# Nanobody variants against a *Corynebacterium* HEPN domain protein

The target was the SAV-6107-like HEPN domain-containing protein from *Corynebacterium*.

Target sequence: MGDVISATTRFERVGGKRAQFFSKAHILLEQAHTYRGEGDLLLALEMSYQSALRTAGAVVAGSDVAARKRKPKSAWDQLQLVGDEAAEWAAELSQFSTIRSRASSGLDITLSAADLDRFMARVALFLEEAQHGFSPSVDAA

Starting nanobody, numbered sequentially: QLQLVESGGGLVQAGGSMRLSCAASRNDDIVDIGWHRQAPGKQRELVAKIFIFIPSYADSVKGRFTISRDNTKNTVYLQMNSLKVEDTAVYYCAAQLVTGRNSYWGQGTQVTVSS

Predicted complex (target, then binder):
Amino acid sequence: MGDVISATTRFERVGGKRAQFFSKAHILLEQAHTYRGEGDLLLALEMSYQSALRTAGAVVAGSDVAARKRKPKSAWDQLQLVGDEAAEWAAELSQFSTIRSRASSGLDITLSAADLDRFMARVALFLEEAQHGFSPSVDAA
Amino acid sequence: QLQLVESGGGLVQAGGSMRLSCAASRNDDIVDIGWHRQAPGKQRELVAKIFIFIPSYADSVKGRFTISRDNTKNTVYLQMNSLKVEDTAVYYCAAQLVTGRNSYWGQGTQVTVSS
């Protein structure tokens, strides 16, 4: 083991956090699909929401927001600071913060399989766009 | 790909009620659907929407308007109660598909509230 302190090594560690968060987001979304297939809609919702949180964390980790001394505690509020597209995702997906909390507390919520499928598909799109579409180096024509 | 057709608008006296309908050509791919309105000389504003099953409302209509979704009919409704002259506008249905972020718009329906 040789720890070489360099700009390249530090940059790789920052990229490592982003990659690690994306890896976790993919695992959680896979778990959501498993619970969905077993008919456990509330656990599928929770895993999907946790995947969205990790995706938000990955985006923040790869941005200048990660280096701020003072930043909001909420992942969605941090994501909102990254840019316009990120802020739109944060505004949309944070609406599920209350629903997820009520479900995990045992409060009565009604969740159809169709609504869960819509949410899971939307989280999948968020994950895909975050990995690709938030990069300034991605050329639109 | 997605077509939205509004209906139910017209003339109503202040204090009255009216229900708008938005029929969608498909329902299972719609993640966000709702109503915007534009009064003469004003910018179009969000009135109410449903994100999946979570409704939200503009402050100006809270407690008076109710949005609901009937998946079996591919239709979204806006129930408007205690109507005010200030509610006079063209009301537009708008939606997004789960697979993208493009908004699809209907052609609008006029709602006129007379004093």
């Amino acid at each position: 083991m040789g720890d070489v302190i360099s700009a390249t090594t530090r940059f790789e560690r920052v990229g490592g956090k982003r990659a690690q968060f994306f890896s976790k987001a993919h695992i959680l979304l896979e778990q959501a699909h498993t619970y969905r297939g077993e008919g456990d809609l509330l656990l599928a919702l929770e895993m999907s929401y946790q995947s969205a949180l990790r995706t938000a964390g990955a985006v923040v980790a790869g941005s200048d927001v990660a280096a701020r001394k003072r930043k909001p505690k909420s992942a969605w509020d941090q994501l909102q600071l990254v840019g316009d597209e990120a802020a739109e995702w944060a505004a949309e997906l944070s609406q599920f913060s209350t629903i997820r909390s009520r479900a995990s507390s045992g409060l009565d919520i009604t969740l159809s399989a169709a609504d869960l499928d819509r949410f899971m598909a939307r989280v999948a799109l968020f994950l895909e766009e975050a990995q690709h579409g938030f990069s300034p180096s991605v050329d639109a024509a | 790909q997605l077509q939205l057709v509004e209906s139910g608008g017209g003339l109503v006296q202040a204090g009255g009620s009216m229900r708008l309908s938005c029929a969608a050509s498909r329902n299972d791919d719609i993640v966000d659907i709702g109503w915007h309105r534009q009064a003469p000389g004003k910018q179009r504003e969000l009135v109410a929407k449903i994100f999946i099953f979570i409704p939200s409302y503009a402050d100006s209509v809270k407690g008076r308007f109710t949005i609901s979704r009937d998946n079996t009919k591919n239709t979204v409704y806006l129930q408007m109660n205690s109507l005010k002259v200030e509610d006079t506008a063209v009301y537009y249905c708008a939606a997004q598909l789960v697979t993208g972020r493009n908004s699809y718009w209907g052609q609008g329906t006029q709602v006129t509230v007379s004093s």

All structures were predicted, and every change in binding reflects a computed assessment of the interface rather than a measurement.

## I52L

The first design replaced the nanobody's I52, a CDR2 residue nestled among target F96, D115, R118 and F119, with leucine. The substitution was predicted to weaken binding greatly. The nanobody could no longer be placed reliably, suggesting that side-chain shape mattered here beyond hydrophobicity alone.

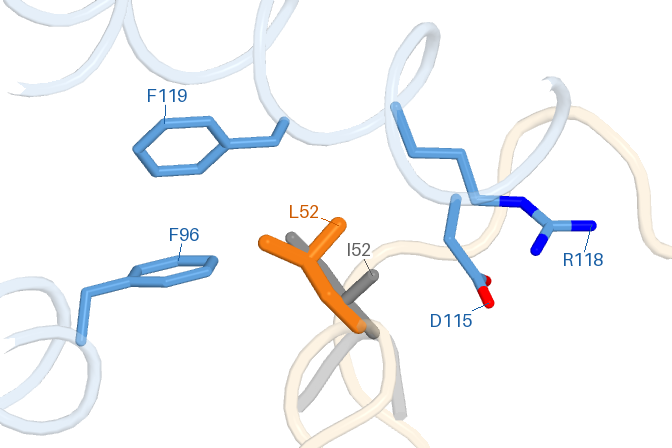
I52L beside target F96, D115, R118 and F119, with the old side chain gray, the new one orange and target residues blue. Here and below, any dashes link polar atoms that lie close in one sampled model; a bond that most other predictions lack is treated as absent in the text.

## I30R + F51L

In CDR1, the I30 backbone hydrogen-bonded to target R118, while F51 in CDR2 lay against target E92, Q95 and F96. With arginine and leucine in their places, the design scored below the start. The nanobody shifted: R30 met target L125, L51 lost Q95, and binder D29 formed a salt bridge to R118 as binder N27 lost its bond there. Either substitution could have caused the rearrangement.

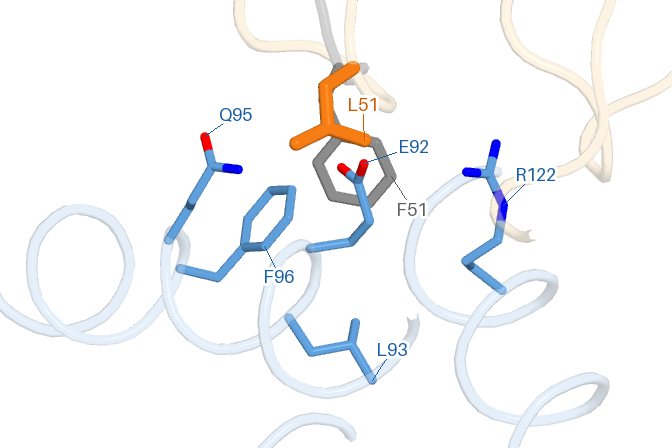
F51L with target E92, Q95, F96 and R122.

## I54L

Leucine replaced I54 in CDR2, which touched the helical target residues Q95, F96 and I99. The modelled interface deteriorated. L54 kept the same partners and binder N71 gained a hydrogen bond to target R118, so the contacts did not explain the decline.

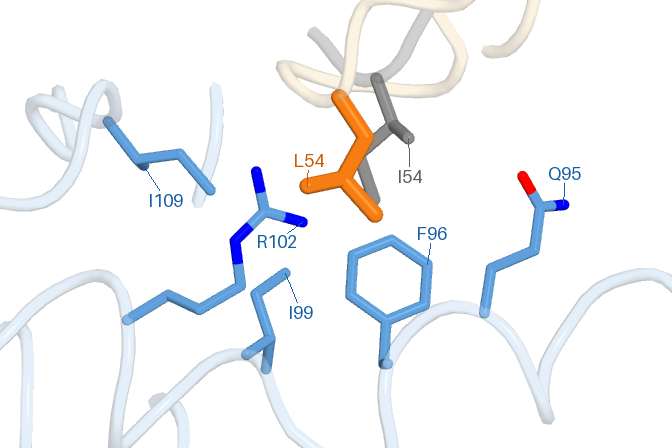
I54L with target Q95, F96 and I99.

## L97R + V98Y

This design changed the CDR3 neighbours L97 and V98, whose backbones bonded to target R122; V98 also rested against target R118 and A121. The pair was expected to reduce affinity sharply. No dependable binding arrangement emerged. A positive charge near target arginines, or a bulky ring against the helix, may have been responsible.

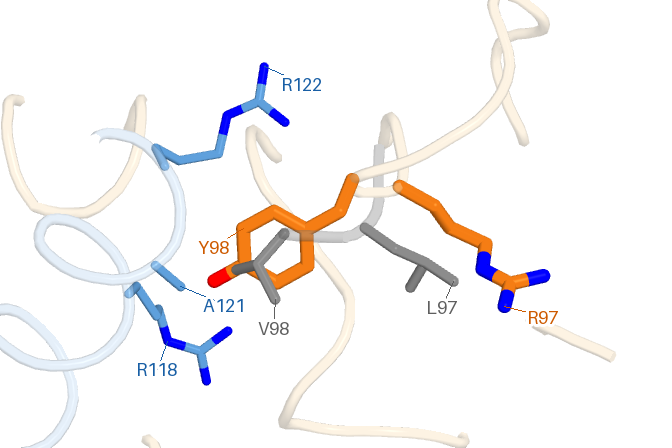
L97R and V98Y with target R118, A121 and R122.

## N27W + V98Y

V98Y was next combined with tryptophan in place of CDR1 residue N27, whose backbone bonded to target R118. The design scored far below the start. W27 only grazed R118, and Y98 kept target A121 but lost R118 and R122; a new salt bridge from framework R69 to target D115 did not compensate. Both V98Y designs were consistent with limited room there, although neither isolated it.

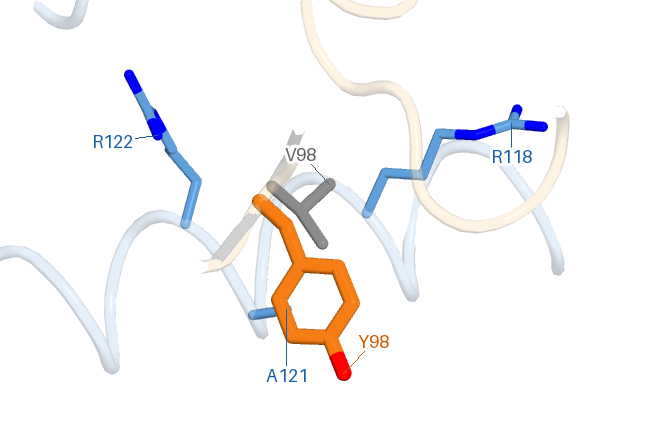
V98Y with target R118, A121 and R122.

## K49L + F51A

Leucine replaced CDR2 residue K49, in marginal contact with target Q95, and alanine replaced F51, beside target E92, Q95 and F96. Predicted binding weakened severely. The nanobody's placement became uncertain, plausibly because alanine could not supply the ring's broad surface, though K49L may have contributed.

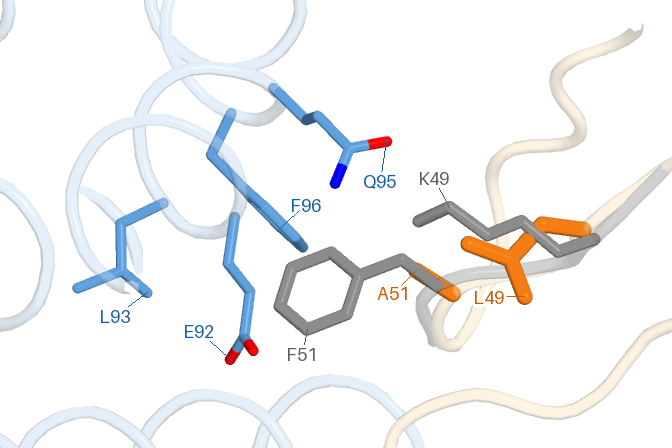
K49L and F51A, laid onto the earlier design's pose, with target E92, Q95 and F96.

## V31P

V31 in CDR1, which leaned against target R122, became proline. The modelled interface deteriorated markedly, leaving no trustworthy pose. Proline restricts the backbone and lacks an amide hydrogen, so it may have distorted the loop facing target R118 and R122.

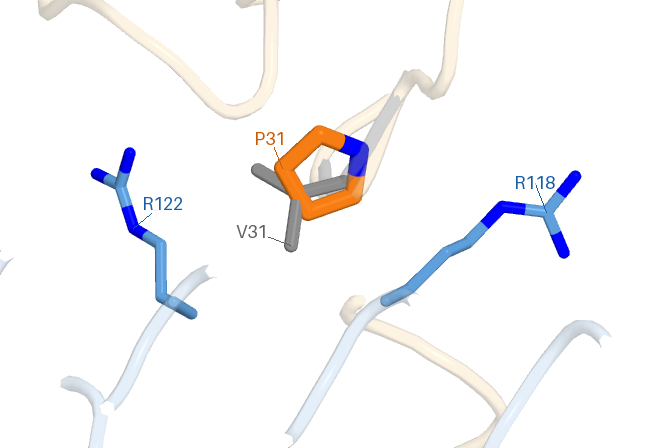
V31P with target R118 and R122.

## G100L

Leucine replaced G100, a CDR3 residue bonded through its backbone to target R122. This was expected to reduce affinity, and the start remained the running best. The hydrogen bond survived, leaving no clear explanation in the contacts; a large nonpolar side chain may have suited the loop poorly.

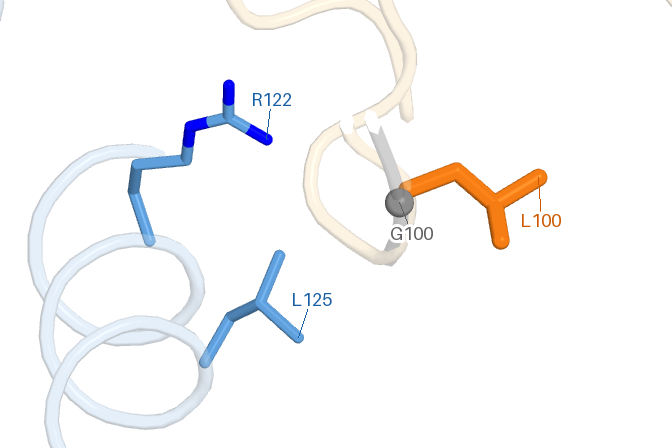
G100L with target R122 and L125.

## S103Y

S103 in CDR3, which had no consistent target partner, became tyrosine. The design scored above the start and became the running best. Y103 also lacked a stable contact, so any benefit was probably indirect, perhaps through the conformation of CDR3.

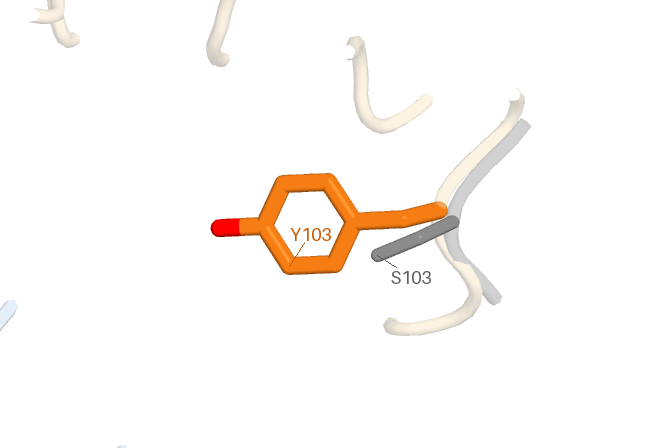
S103Y, with no target residue close enough to be drawn.

## I54Y + R101H

With S103Y carried forward, tyrosine replaced I54, beside target Q95, F96 and I99. Histidine replaced CDR3 residue R101, which touched target W89 and formed salt bridges with E85, E88 and E129. Together they were predicted to weaken binding. Y54 retained only I99, while H101 kept W89 and hydrogen-bonded to E129 without any salt bridge. Binder F51 and Q96 also lost target R122. Poorer packing and lost charge pairing were both plausible causes.

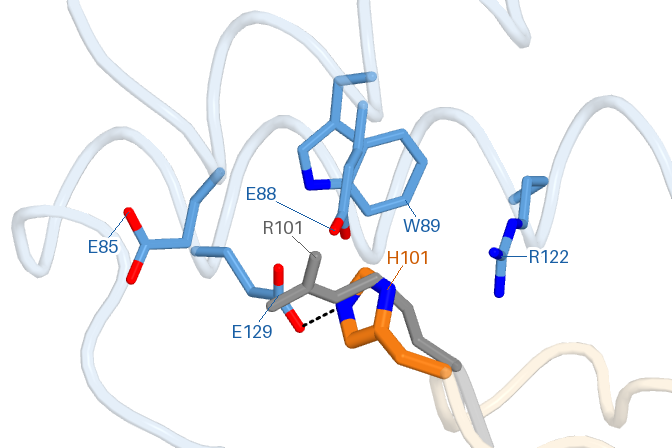
R101H with target E85, E88, W89 and E129.

## I52D

Aspartate replaced I52 amid target F96, D115, R118 and F119. The design scored below the running best. D52 formed a salt bridge with R118 but lost F119 and sat near the similarly charged D115. Repulsion and the cost of burying a charge probably outweighed the new pairing.

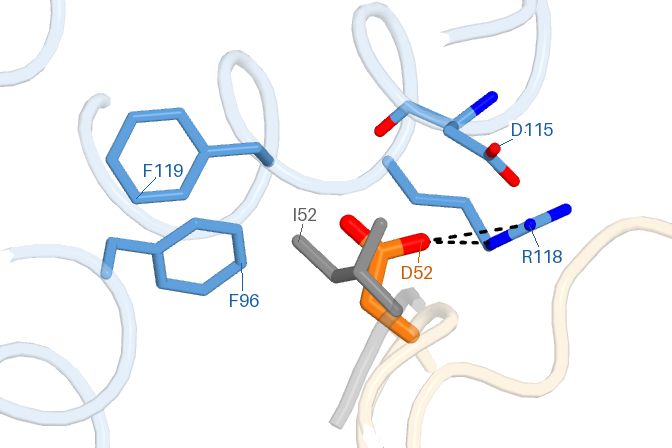
I52D with target F96, D115, R118 and F119.

## D28S + D32T

These substitutions neutralized two CDR1 aspartates: D28, which brushed target R118, and D32, which had no persistent contact. The modelled interface improved, and both joined S103Y in the running best. The S28 backbone now bonded to R118, while T32 still lacked a partner; binder F51 lost target R122, and binder F53 lost target L111. The new bond may have helped, but neither substitution was tested alone.

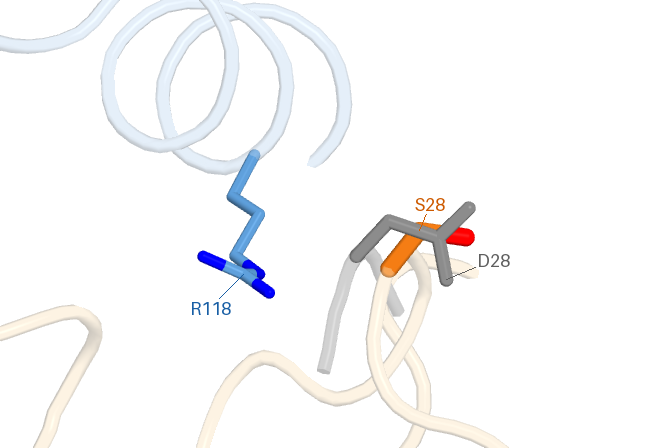
D28S with target R118.

## F51V + L97I

Valine replaced F51, still against target E92, Q95 and F96, and isoleucine replaced L97, whose backbone held target R122. Expected affinity fell steeply. V51 lost Q95, I97 scarcely reached R122, and binder F53 separated from F96. The smaller residue at position 51 may have left CDR2 poorly supported.

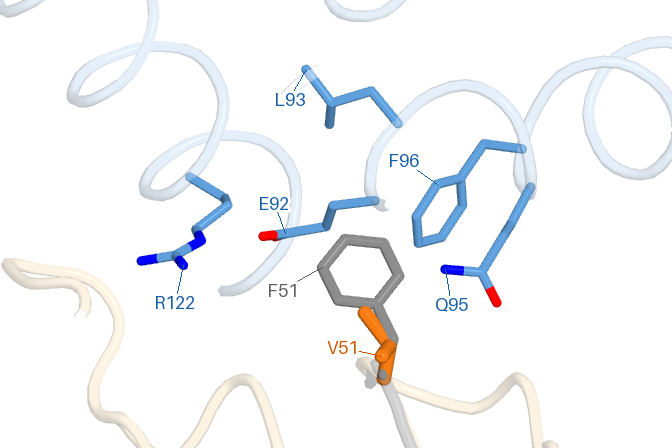
F51V with target E92, Q95, F96 and R122.

## L97I + R101H

L97I was then paired with histidine at R101, which contacted target E85 and W89 and formed salt bridges with E88 and E129. Predicted binding was essentially unchanged, so the running best stood. I97 preserved the bond to target R122, H101 touched W89 and hydrogen-bonded to E129, and binder F53 regained target L111. This tolerance pointed to F51V and I54Y as the likelier liabilities in the earlier pairs.

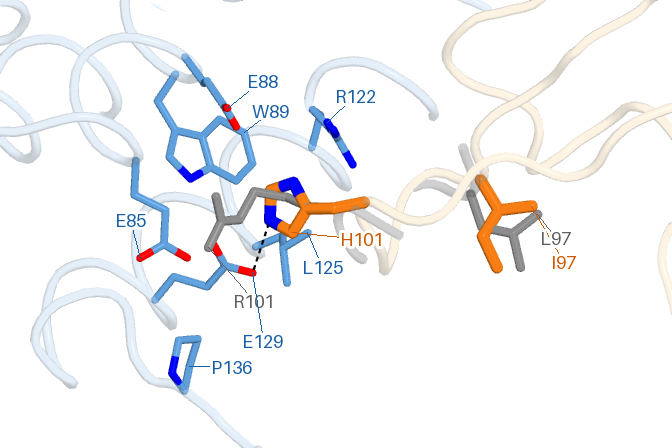
L97I and R101H with target E88, W89, R122 and E129.

## S28Y + R101Y

Tyrosines replaced S28, bonded through its backbone to target R118, and R101, beside target W89 and the surrounding glutamates. The modelled interface deteriorated. Y28 kept the backbone bond, while Y101 hydrogen-bonded to target W89 and E129 but made no salt bridges. Because the preceding design had tolerated losing those bridges, added bulk at either position was a plausible cause.

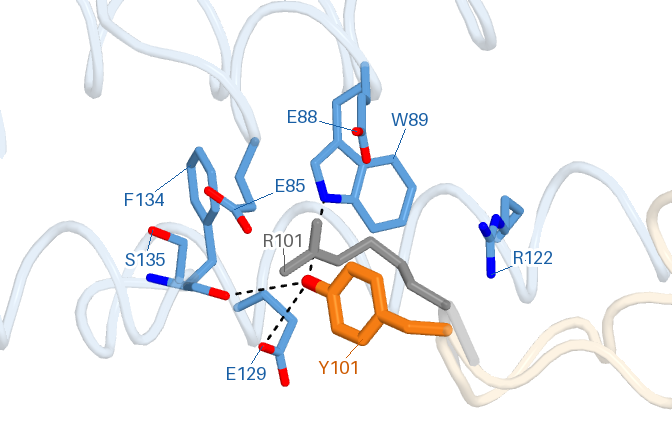
R101Y with target E85, E88, W89 and E129.

## G100S + Y103W

Serine replaced G100, a backbone partner of target R122, and tryptophan replaced Y103, which had no regular contact. The pair was predicted to strengthen binding and was carried into the running best. S100 kept the R122 bond, and the W103 backbone hydrogen-bonded to the backbones of target V138 and A140. Binder N102 and Y104 also engaged V138 and A140, respectively. Extending the interface onto the target's C-terminal loop probably explained the gain, though neither substitution could be credited alone.

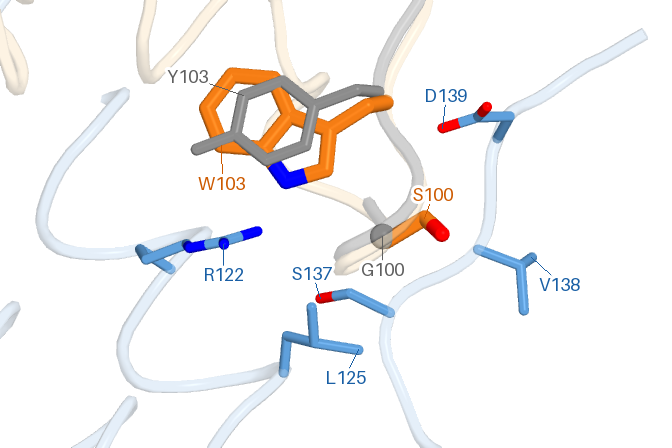
G100S and Y103W with target R122, S137, V138 and D139.

## F51N + R101K

Asparagine replaced F51 against target E92, Q95 and F96. Lysine replaced R101, which now reached target S135 and S137 as well as E85, E88 and W89. The design scored far below the running best. N51 hydrogen-bonded to E92 and Q95 and still touched F96, but K101 made only a salt bridge to E85. Binder N102 and W103 lost target V138. Both the missing ring and the loosened target loop may have mattered.

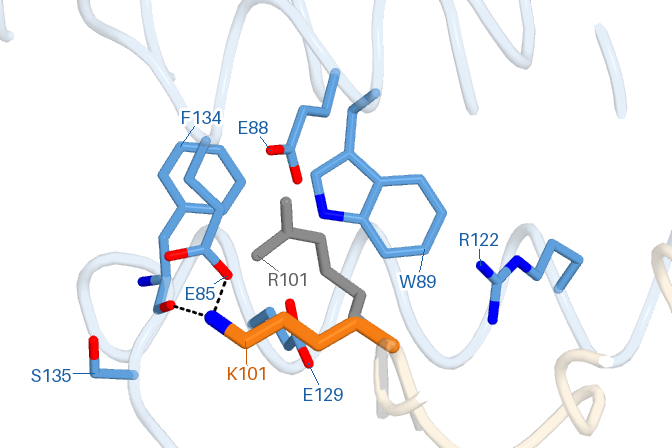
R101K with target E85, E88, W89 and S135.

## S100D + R101K

R101K was also combined with aspartate at S100, whose backbone bonded to target R122. This pair was expected to reduce affinity substantially. D100 kept that bond and K101 retained target E88 and W89, but its links to S135 and S137 disappeared, and binder N102 and W103 again lost target V138. The repeated loss suggested that arginine's branched, hydrogen-bonding tip helped position the target loop, although lysine was never tested alone.

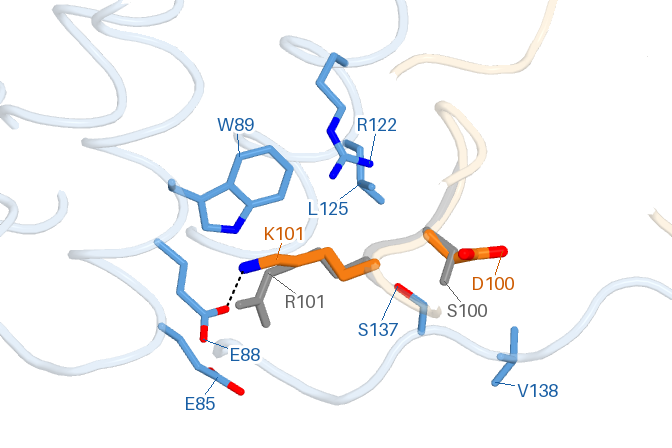
S100D and R101K with target E88, W89, R122, S137 and V138.

## D28S + D32T + G100S + S103W

The best design overall carried these four substitutions. It scored far above the start, and its interface was predicted with confidence.

Final nanobody: QLQLVESGGGLVQAGGSMRLSCAASRNSDIVTIGWHRQAPGKQRELVAKIFIFIPSYADSVKGRFTISRDNTKNTVYLQMNSLKVEDTAVYYCAAQLVTSRNWYWGQGTQVTVSS

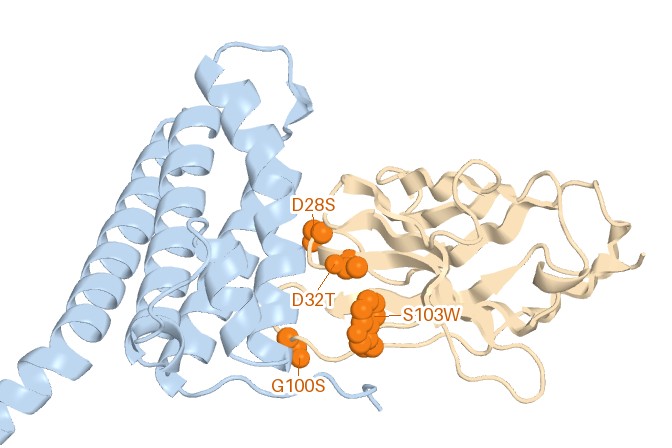
The whole final complex, with the target pale blue, the nanobody pale orange and side chains differing from the start as orange spheres.

The predictions favored a hydrophobic CDR2, with F51, I52, F53 and I54 gathered around target F96. They also favored backbone hydrogen bonds from binder positions 27, 28 and 30 to target R118, and from 97 and 100 to target R122, with serine at 28 and 100 and compact valines at 31 and 98. In CDR3, R101 linked target E88 and W89 with the C-terminal loop, which binder N102, W103, Y104 and framework W105 then followed.

The predictions argued against replacing the ring at binder position 51, exchanging I52 or I54 even for leucine, and introducing proline at 31 or leucine at 100. Tyrosine at 98 and lysine at 101 also appeared unfavorable, although these, like the substitutions at 51, were seen only in pairs.